Scientist: This site on an ArsR family transcriptional regulator from Neorhizobium mixes acidic and basic side chains with exposed hydrophobic ones. How does a nanobody cover the greasy parts while satisfying the charges around them?

The target is: MPTTIHSETFLAKAAELLSAMANHKRMLILNILSKEEVSVGSLAVMTELSQLALSQHLGKLKGASLVQTRRDAQTIFYRCDSVAVIQVLATLSCIFGKTQKTSEIVGTADRKLPSVITSSLLPA

The starting nanobody is: QVQLVESGGGLVQAGGSLRLSCAASGFTVSSTATYWYRQAPGKEREWVAAIYATGGITEYADSVKGRFTISRDNAKNTVYLQMNSLKPEDTAVYYCYVRLGGSYWGQGTQVTVSA

Structure prediction before any mutation:
């Protein structure tokens, strides 16, 4: 049952989140960083982005507070601890993806709306 | 619960080799990055090496590049640091580290390199 009224603060935060995520490469970056902390150099390799393009994408994500950094001497590591990002990625995977591969995620209370949002499911 | 246990430290002469092990439990080493850090007496802890899940990429601090090799054995759920051509400057407590929603450190293993 959805909440019938959302505050303007909620709508603004949601739009800001979605705007920051709305790019194929930024989605890839967030998917990687939600799973592991990665140096800028290695992230460029993983995403196949130039240094300039990666820097621009990371700047947008950091400006939206979706990623954090940690400096260790000359190396900067990025990570994503945002529960919101993780939940959005999971929701989008259900909408556009197939059942998760690792034999999946079967039979818990998290079995949701397989026909509308997802056709997933078996986990682990 | 996530645990990391380092082993393999000891005393070695300069030029020698050691292999450190980081036995992991509570997660699969192939599913996230694992890092080695070290802390010399009177110094701040510093990053040494990383092995990432994505792409199997490894990365090293400049001070150890070419001498140290990080690797993992998924069957044993263990990450290794092979340290060759050791120098007295490598003397430190070595820690493995993982970030899985929070920071998890092992207890550390002492490496001492004598001249």
């Amino acid at each position: 049952m959805p909440t019938t009224i959302h505050s303007e603060t909620f709508l603004a935060k949601a739009a800001e989140l979605l705007s920051a995520m709305a790019n194929h490469k930024r989605m890839l970056i967030l998917n990687i960083l939600s799973k592991e902390e990665v140096s800028v150099g290695s992230l460029a390799v993983m995403t196949e982005l130039s240094q300039l393009a990666l820097s621009q994408h990371l700047g947008k994500l950091k400006g939206a507070s979706l990623v954090q950094t940690r400096r260790d001497a000359q190396t900067i590591f990025y990570r994503c601890d945002s529960v919101a990002v993780i939940q959005v990625l999971a929701t989008l995977s259900c909408i556009f993806g197939k059942t998760q591969k690792t034999s999946e995620i079967v039979g818990t209370a998290d079995r949701k709306l397989p026909s509308v949002i997802t056709s997933s499911l078996l986990p682990a | 619960q996530v645990q990391l246990v380092e082993s393999g430290g000891g005393l070695v002469q300069a030029g020698g080799s050691l292999r450190l092990s980081c036995a992991a439990s509570g997660f699969t080493v192939s599913s996230t990055a694992t890092y080695w850090y070290r802390q010399a007496p009177g110094k701040e802890r510093e990053w040494v090496a990383a092995i990432y899940a994505t792409g199997g990429i490894t990365e090293y601090a400049d001070s150890v590049k070419g001498r140290f090799t990080i690797s993992r054995d998924n069957a044993k759920n263990t990450v290794y640091l092979q340290m060759n051509s050791l120098k007295p400057e490598d003397t430190a407590v070595y820690y493995c580290y993982v970030r899985l929603g929070g920071s998890y450190w092992g207890q550390g293993t002492q490496v001492t390199v004598s001249a």

Colleague: Every structure here is predicted, and each outcome reflects a computed rating of the interface rather than a measurement. Numbering runs sequentially along each chain, not by an antibody scheme.

Initially, CDR1 and CDR2 hydrogen-bond to the target's backbone at K35, E36, E37 and S39, while CDR2 also covers the helix bearing V45 and M46. The framework and CDR3 meet the target's strands. Mutations are always in the nanobody, and each variant is compared with the baseline, the best design so far.

Scientist: What does T32N+Y52D+R99N do?

Colleague: It ranks far worse, with no reliable placement on the target. In the baseline, T32 in CDR1 hydrogen-bonds to the backbone of target K35, Y52 in CDR2 lies against target E36, V38, S42 and M46, and R99 in CDR3 forms a salt bridge with target D81. All three change together, so the blame cannot be divided.

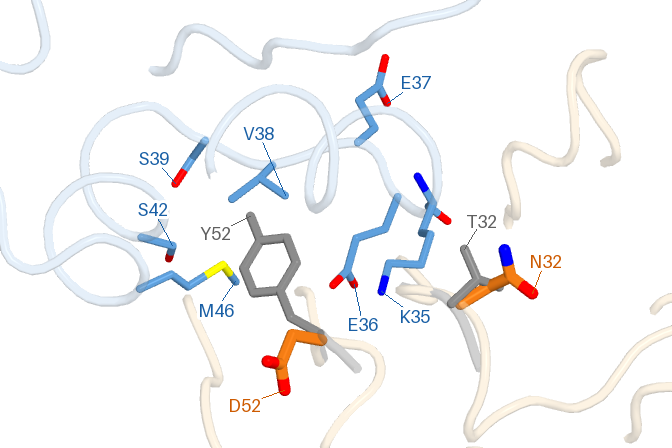
Y52D and T32N overlaid on the earlier pose near target K35, E36, V38 and M46, with old side chains gray, new ones orange and target residues blue. Each close-up shows one of several predicted models, with close polar atoms joined by dashes; a bond that most other predictions lack is treated as absent in the text.

Scientist: And A53R, in CDR2?

Colleague: A large predicted loss. A53 hydrogen-bonds to target E36 through its backbone, which arginine could also do, yet the complex becomes uncertain. The contacts do not explain why.

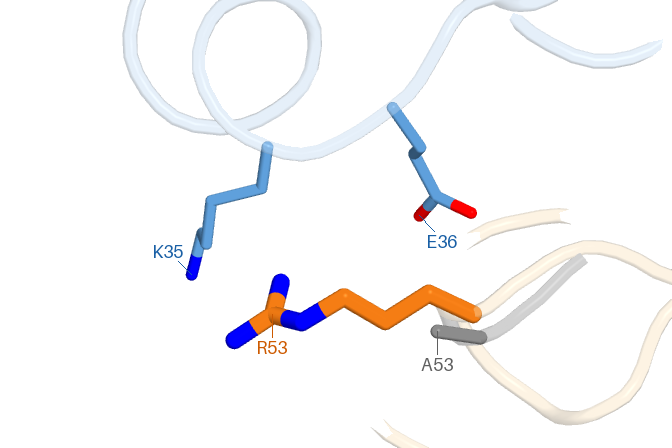
A53R overlaid on the earlier pose, beside target K35 and E36.

Scientist: What about G55L, in the same loop?

Colleague: That ranks better and becomes the baseline. Glycine has no consistent contact, whereas leucine just grazes target M46. A little extra hydrophobic cover for the methionine may help, as might a less flexible loop.

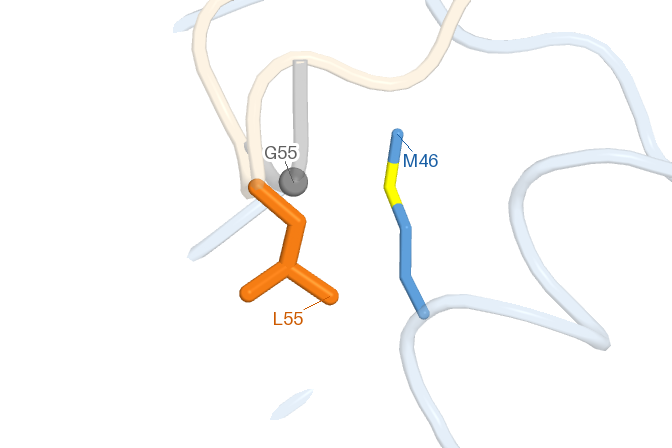
G55L beside target M46.

Scientist: How does Y52W fare?

Colleague: It is far inferior by the score, and its position on the target is unresolved. Besides packing against four target residues, Y52 hydrogen-bonds to the backbone of target S39. Tryptophan is bulkier and lacks the hydroxyl, so it probably suits neither the space nor that bond.

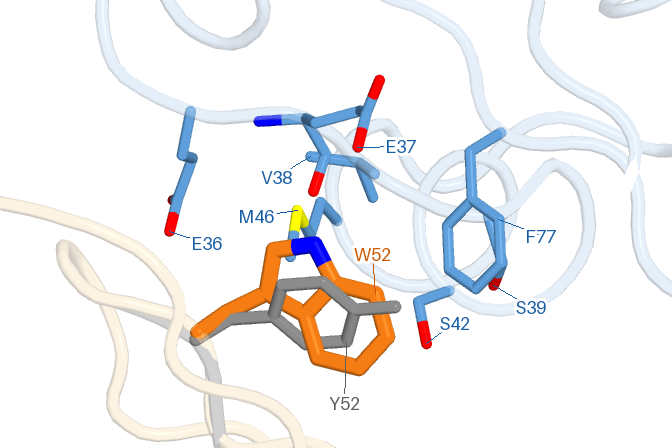
Y52W overlaid on the earlier pose, among target E36, V38, S39, S42 and M46.

Scientist: What happens with S31E, in CDR1?

Colleague: The ranking is essentially unchanged, so S31 stays. Neither serine nor glutamate holds a contact with the target, leaving the new charge without a partner.

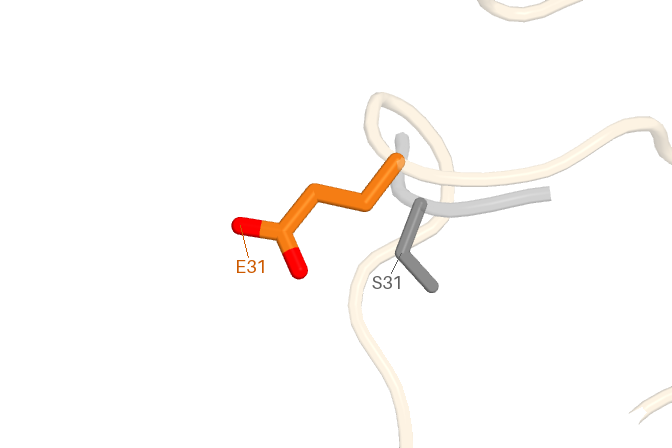
S31E, with no target residue close enough to draw.

Scientist: And A53R on the baseline that carries L55?

Colleague: This time it is a predicted gain, and it is kept. R53 retains the backbone hydrogen bond to target E36 and lies against target K35, despite their like charges. Meanwhile, the nanobody's A33 loses its backbone bond to target E36, and Y52 stops packing there.

The long aliphatic stems of arginine and lysine can touch while their charged tips point apart. Since only L55 distinguishes this from the earlier A53R variant, the leucine may steady the loop enough to allow that.

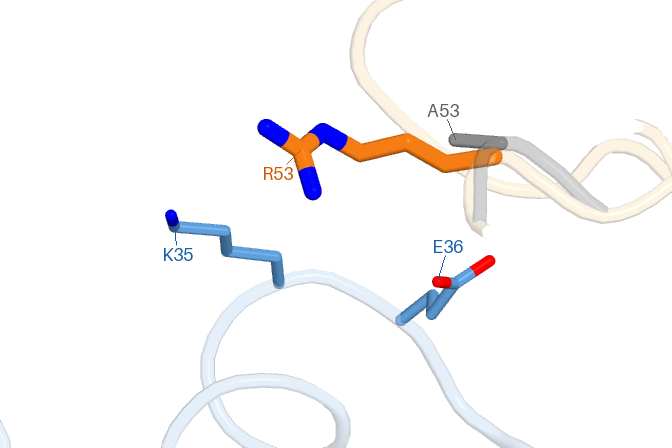
A53R beside target K35 and E36.

Scientist: What comes of Y52F+L55R+E59A, all in CDR2?

Colleague: It ranks much worse, and no dependable binding pose emerges. The mutations remove the hydroxyl of Y52, put a charge where L55 brushes target M46, and delete the carboxylate through which E59 hydrogen-bonds to target S39 and S42. Any of these could be costly.

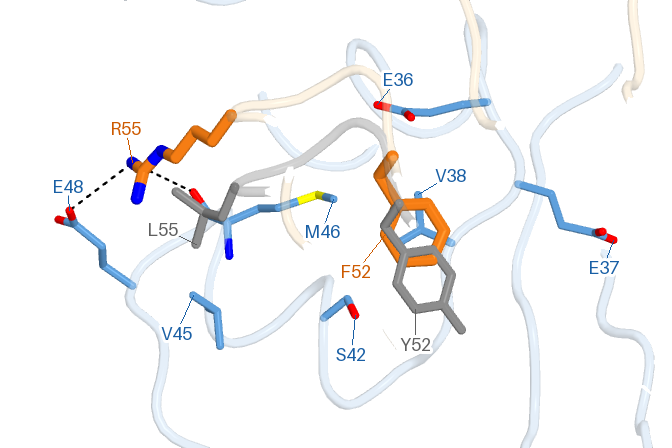
Y52F and L55R near target E36, V38, S42, M46 and E48.

Scientist: What about R99S?

Colleague: The predicted loss is large, and the docking becomes uncertain. R99 packs against target R79, another like-charged neighbor, while forming its salt bridge with target D81. Serine is short and neutral, so it presumably supplies neither. The nearby positive charge is apparently a price worth paying.

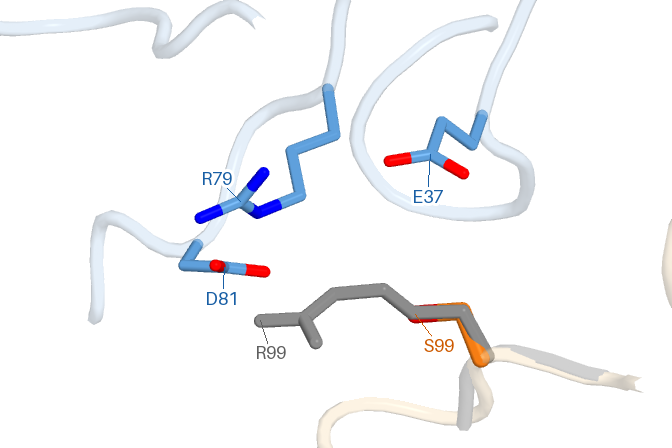
R99S overlaid on the earlier pose, near target E37, R79 and D81.

Scientist: How about S31R+Y35D+I57L?

Colleague: By the score it is far inferior, with no trustworthy pose. In the baseline, S31 only skims target K35, Y35 in CDR1 packs against target E37 and hydrogen-bonds to its backbone, and I57 in CDR2 covers target V45 and M46. Replacing a ring with an acid beside a glutamate looks unfavorable, but this variant does not isolate it.

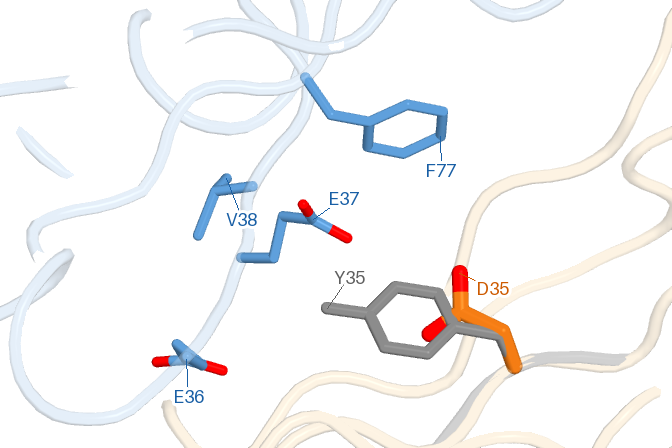
Y35D overlaid on the earlier pose, near target E36, E37, V38 and F77.

Scientist: And T58I, in CDR2?

Colleague: It ranks about level, and the baseline stands. Neither threonine nor isoleucine engages the target consistently, so the added hydrophobic surface seems to go unused.

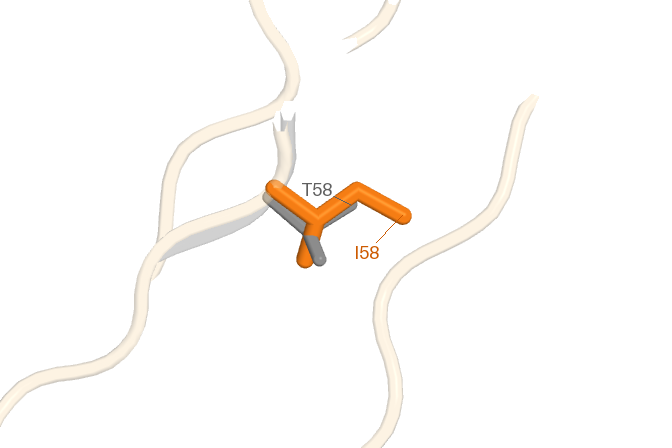
T58I, with no target residue within drawing range.

Scientist: What does A33G+I57R+T58I give?

Colleague: A design superior by the score, and all three mutations carry forward. R57 keeps isoleucine's packing on target V45 and M46, and adds both packing and a hydrogen bond at target S42. In CDR1, G33 lightly touches target K35 and E36, where alanine skimmed E36 and E37. I58 still has no steady contact. Elsewhere, Y52 regains its packing on target E36, and L55 settles against target M46.

Arginine's nonpolar stem and polar tip suit this helix, making it a plausible contributor, though the gain belongs to the set.

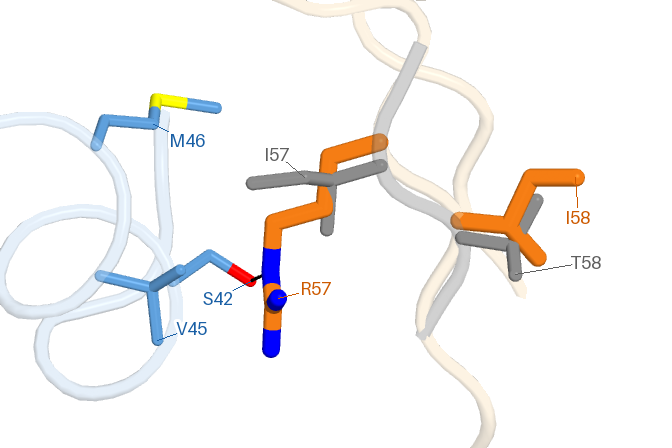
I57R and T58I, with target S42, V45 and M46.

Scientist: Then what does R57A do?

Colleague: It ranks far worse. Alanine loses the hydrogen bond to target S42 and the packing along the helix, keeping only a faint touch on target M46. This suggests that position 57 needs reach, though it does not show that arginine beats isoleucine.

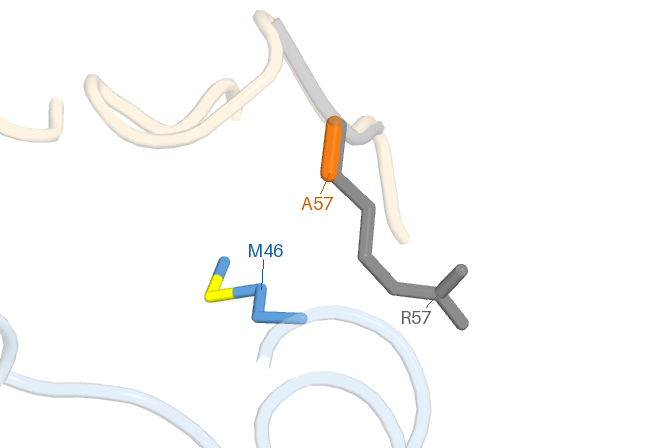
R57A near target M46, with the old binder overlaid on the new pose.

Scientist: What about G102R, in CDR3?

Colleague: There is no appreciable predicted change, so glycine remains. Even arginine's long side chain finds no lasting partner on the target from here.

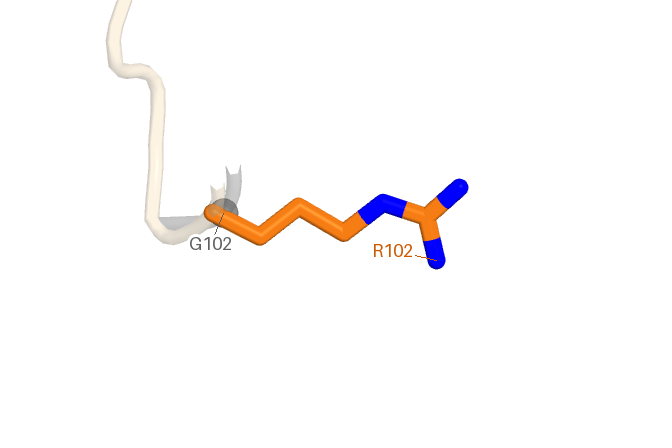
G102R, with no target residue near enough to show.

Scientist: And its neighbor, S103E?

Colleague: That ranks about the same and is not adopted. Serine has no steady contact, while glutamate forms a salt bridge with target R70. Perhaps the attraction only repays the cost of shedding water and restraining two flexible side chains. A new contact need not mean a better design.

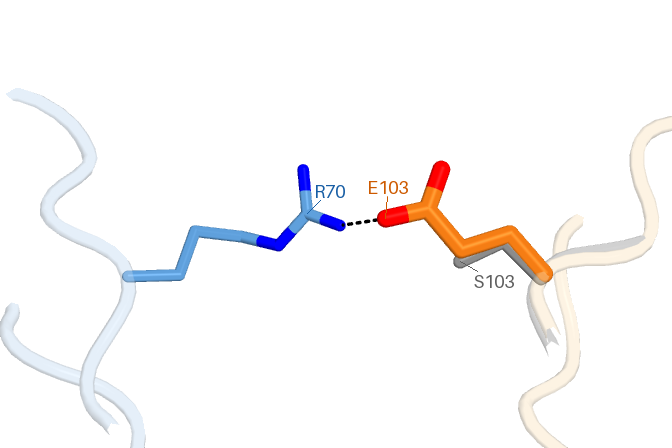
S103E beside target R70, with the old binder overlaid on the new pose.

Scientist: How does Y52W+R57L+Y97F compare?

Colleague: It is a large predicted loss, and the model cannot place the nanobody with confidence. The mutations remove groups that hydrogen-bond to three target residues: Y52 to S39, R57 to S42, and Y97, in CDR3, to E37. Y52W alone was very costly on an earlier baseline, so this says little about the other two.

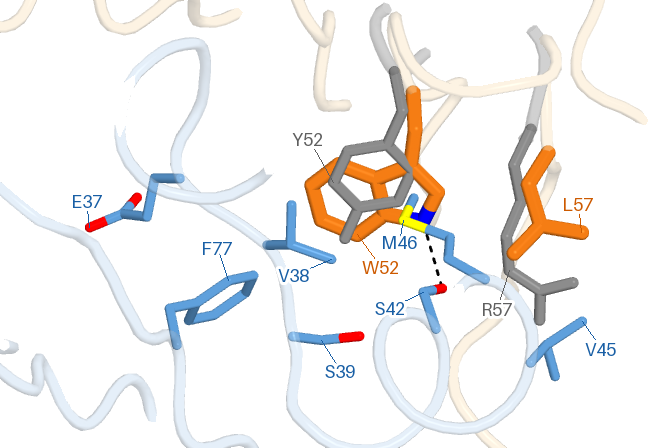
Y52W and R57L near target V38, S39, S42, V45 and M46.

Scientist: What happens with Y97E?

Colleague: It ranks much worse. Tyrosine's hydrogen bond to target E37 gives way to two negative charges sitting close together. Losing a donor and adding repulsion probably both count, and no compensating contact appears at this position.

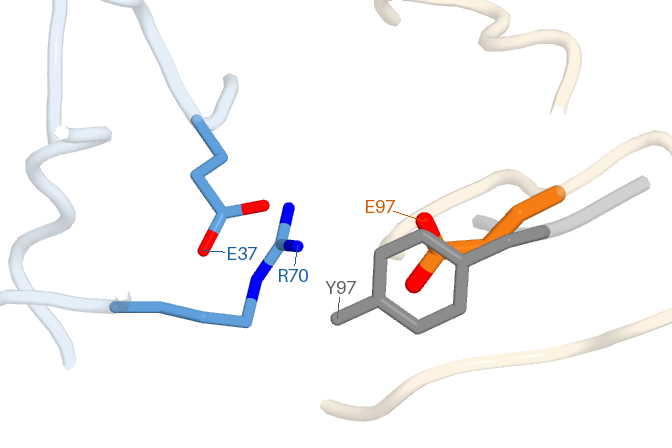
Y97E with target E37 and R70.

Scientist: And T32L, back in CDR1?

Colleague: It is inferior by the score. Threonine hydrogen-bonds to the backbone of target K35, whereas leucine has no hydroxyl and merely brushes that residue. The extra bulk does not appear to replace the bond.

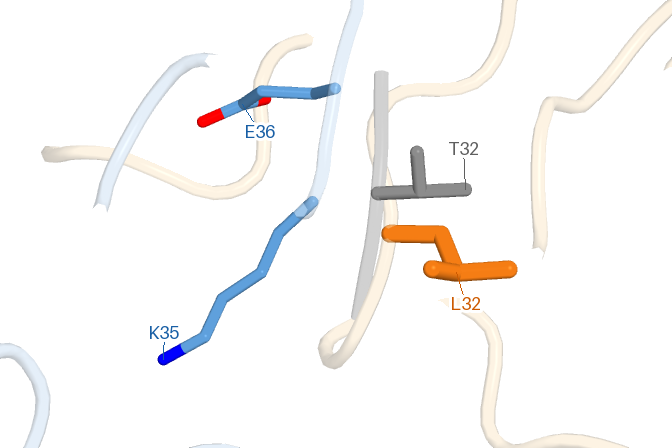
T32L beside target K35 and E36.

Scientist: What about T32N?

Colleague: That also ranks worse. Asparagine can form hydrogen bonds, but here it loses the one to target K35 and holds no other contact. Taken with leucine, this suggests that the placement of threonine's hydroxyl matters more than polarity alone.

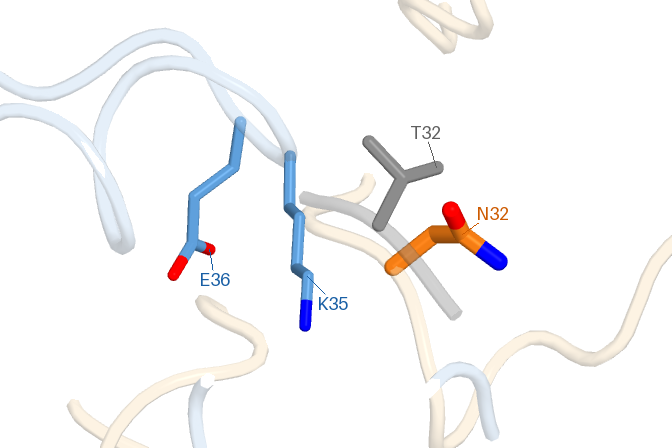
T32N beside target K35 and E36.

Scientist: Which design is best overall?

Colleague: The one carrying A33G+A53R+G55L+R57 in place of the original isoleucine, together with T58I. It ranks far better than the start, and its interface is predicted with confidence.

Its sequence is: QVQLVESGGGLVQAGGSLRLSCAASGFTVSSTGTYWYRQAPGKEREWVAAIYRTLGRIEYADSVKGRFTISRDNAKNTVYLQMNSLKPEDTAVYYCYVRLGGSYWGQGTQVTVSA

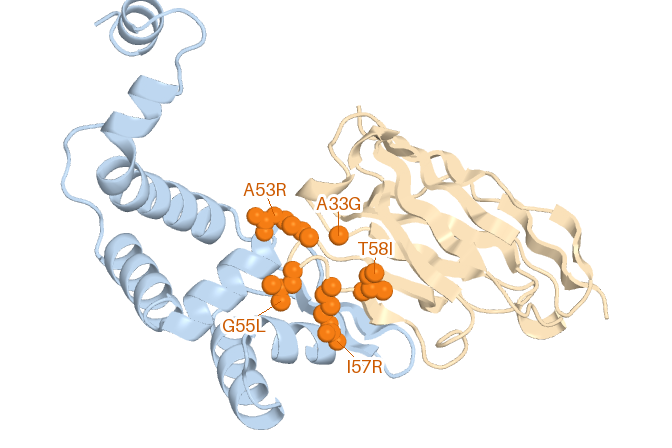
The final complex, with the target pale blue, the nanobody pale orange and side chains that differ from the start as orange spheres.

Scientist: So what does this target want from a binder?

Colleague: The predictions favor well-placed hydrogen bonds around the target's K35 to S39 stretch, with packing along the adjacent helix. For the first, that means a small hydroxyl-bearing residue at nanobody position 32 and tyrosines at 52 and 97. For the helix, it means leucine at 55 against target M46 and a long side chain at 57, with arginine spanning target S42, V45 and M46. Arginine is also favored at 99, reaching target D81, and at 53, though there only with L55 present.

Other nanobody contacts persist without being tested singly: Y35 with target E37, T54 with target I32, E36 and M46, and E59 with target S39 and S42. In the framework, Y37 bonds to target R70, and W47 lies on target D72, T75 and F77.

The predictions disfavor shortening 57 or 99, tryptophan at 52, leucine or asparagine at 32, and an acid at 97 facing target E37. The single mutations at 31, 58, 102 and 103 make little difference. Nearby like charges appear tolerable where long side chains also pack, so each charge is best judged together with its surroundings.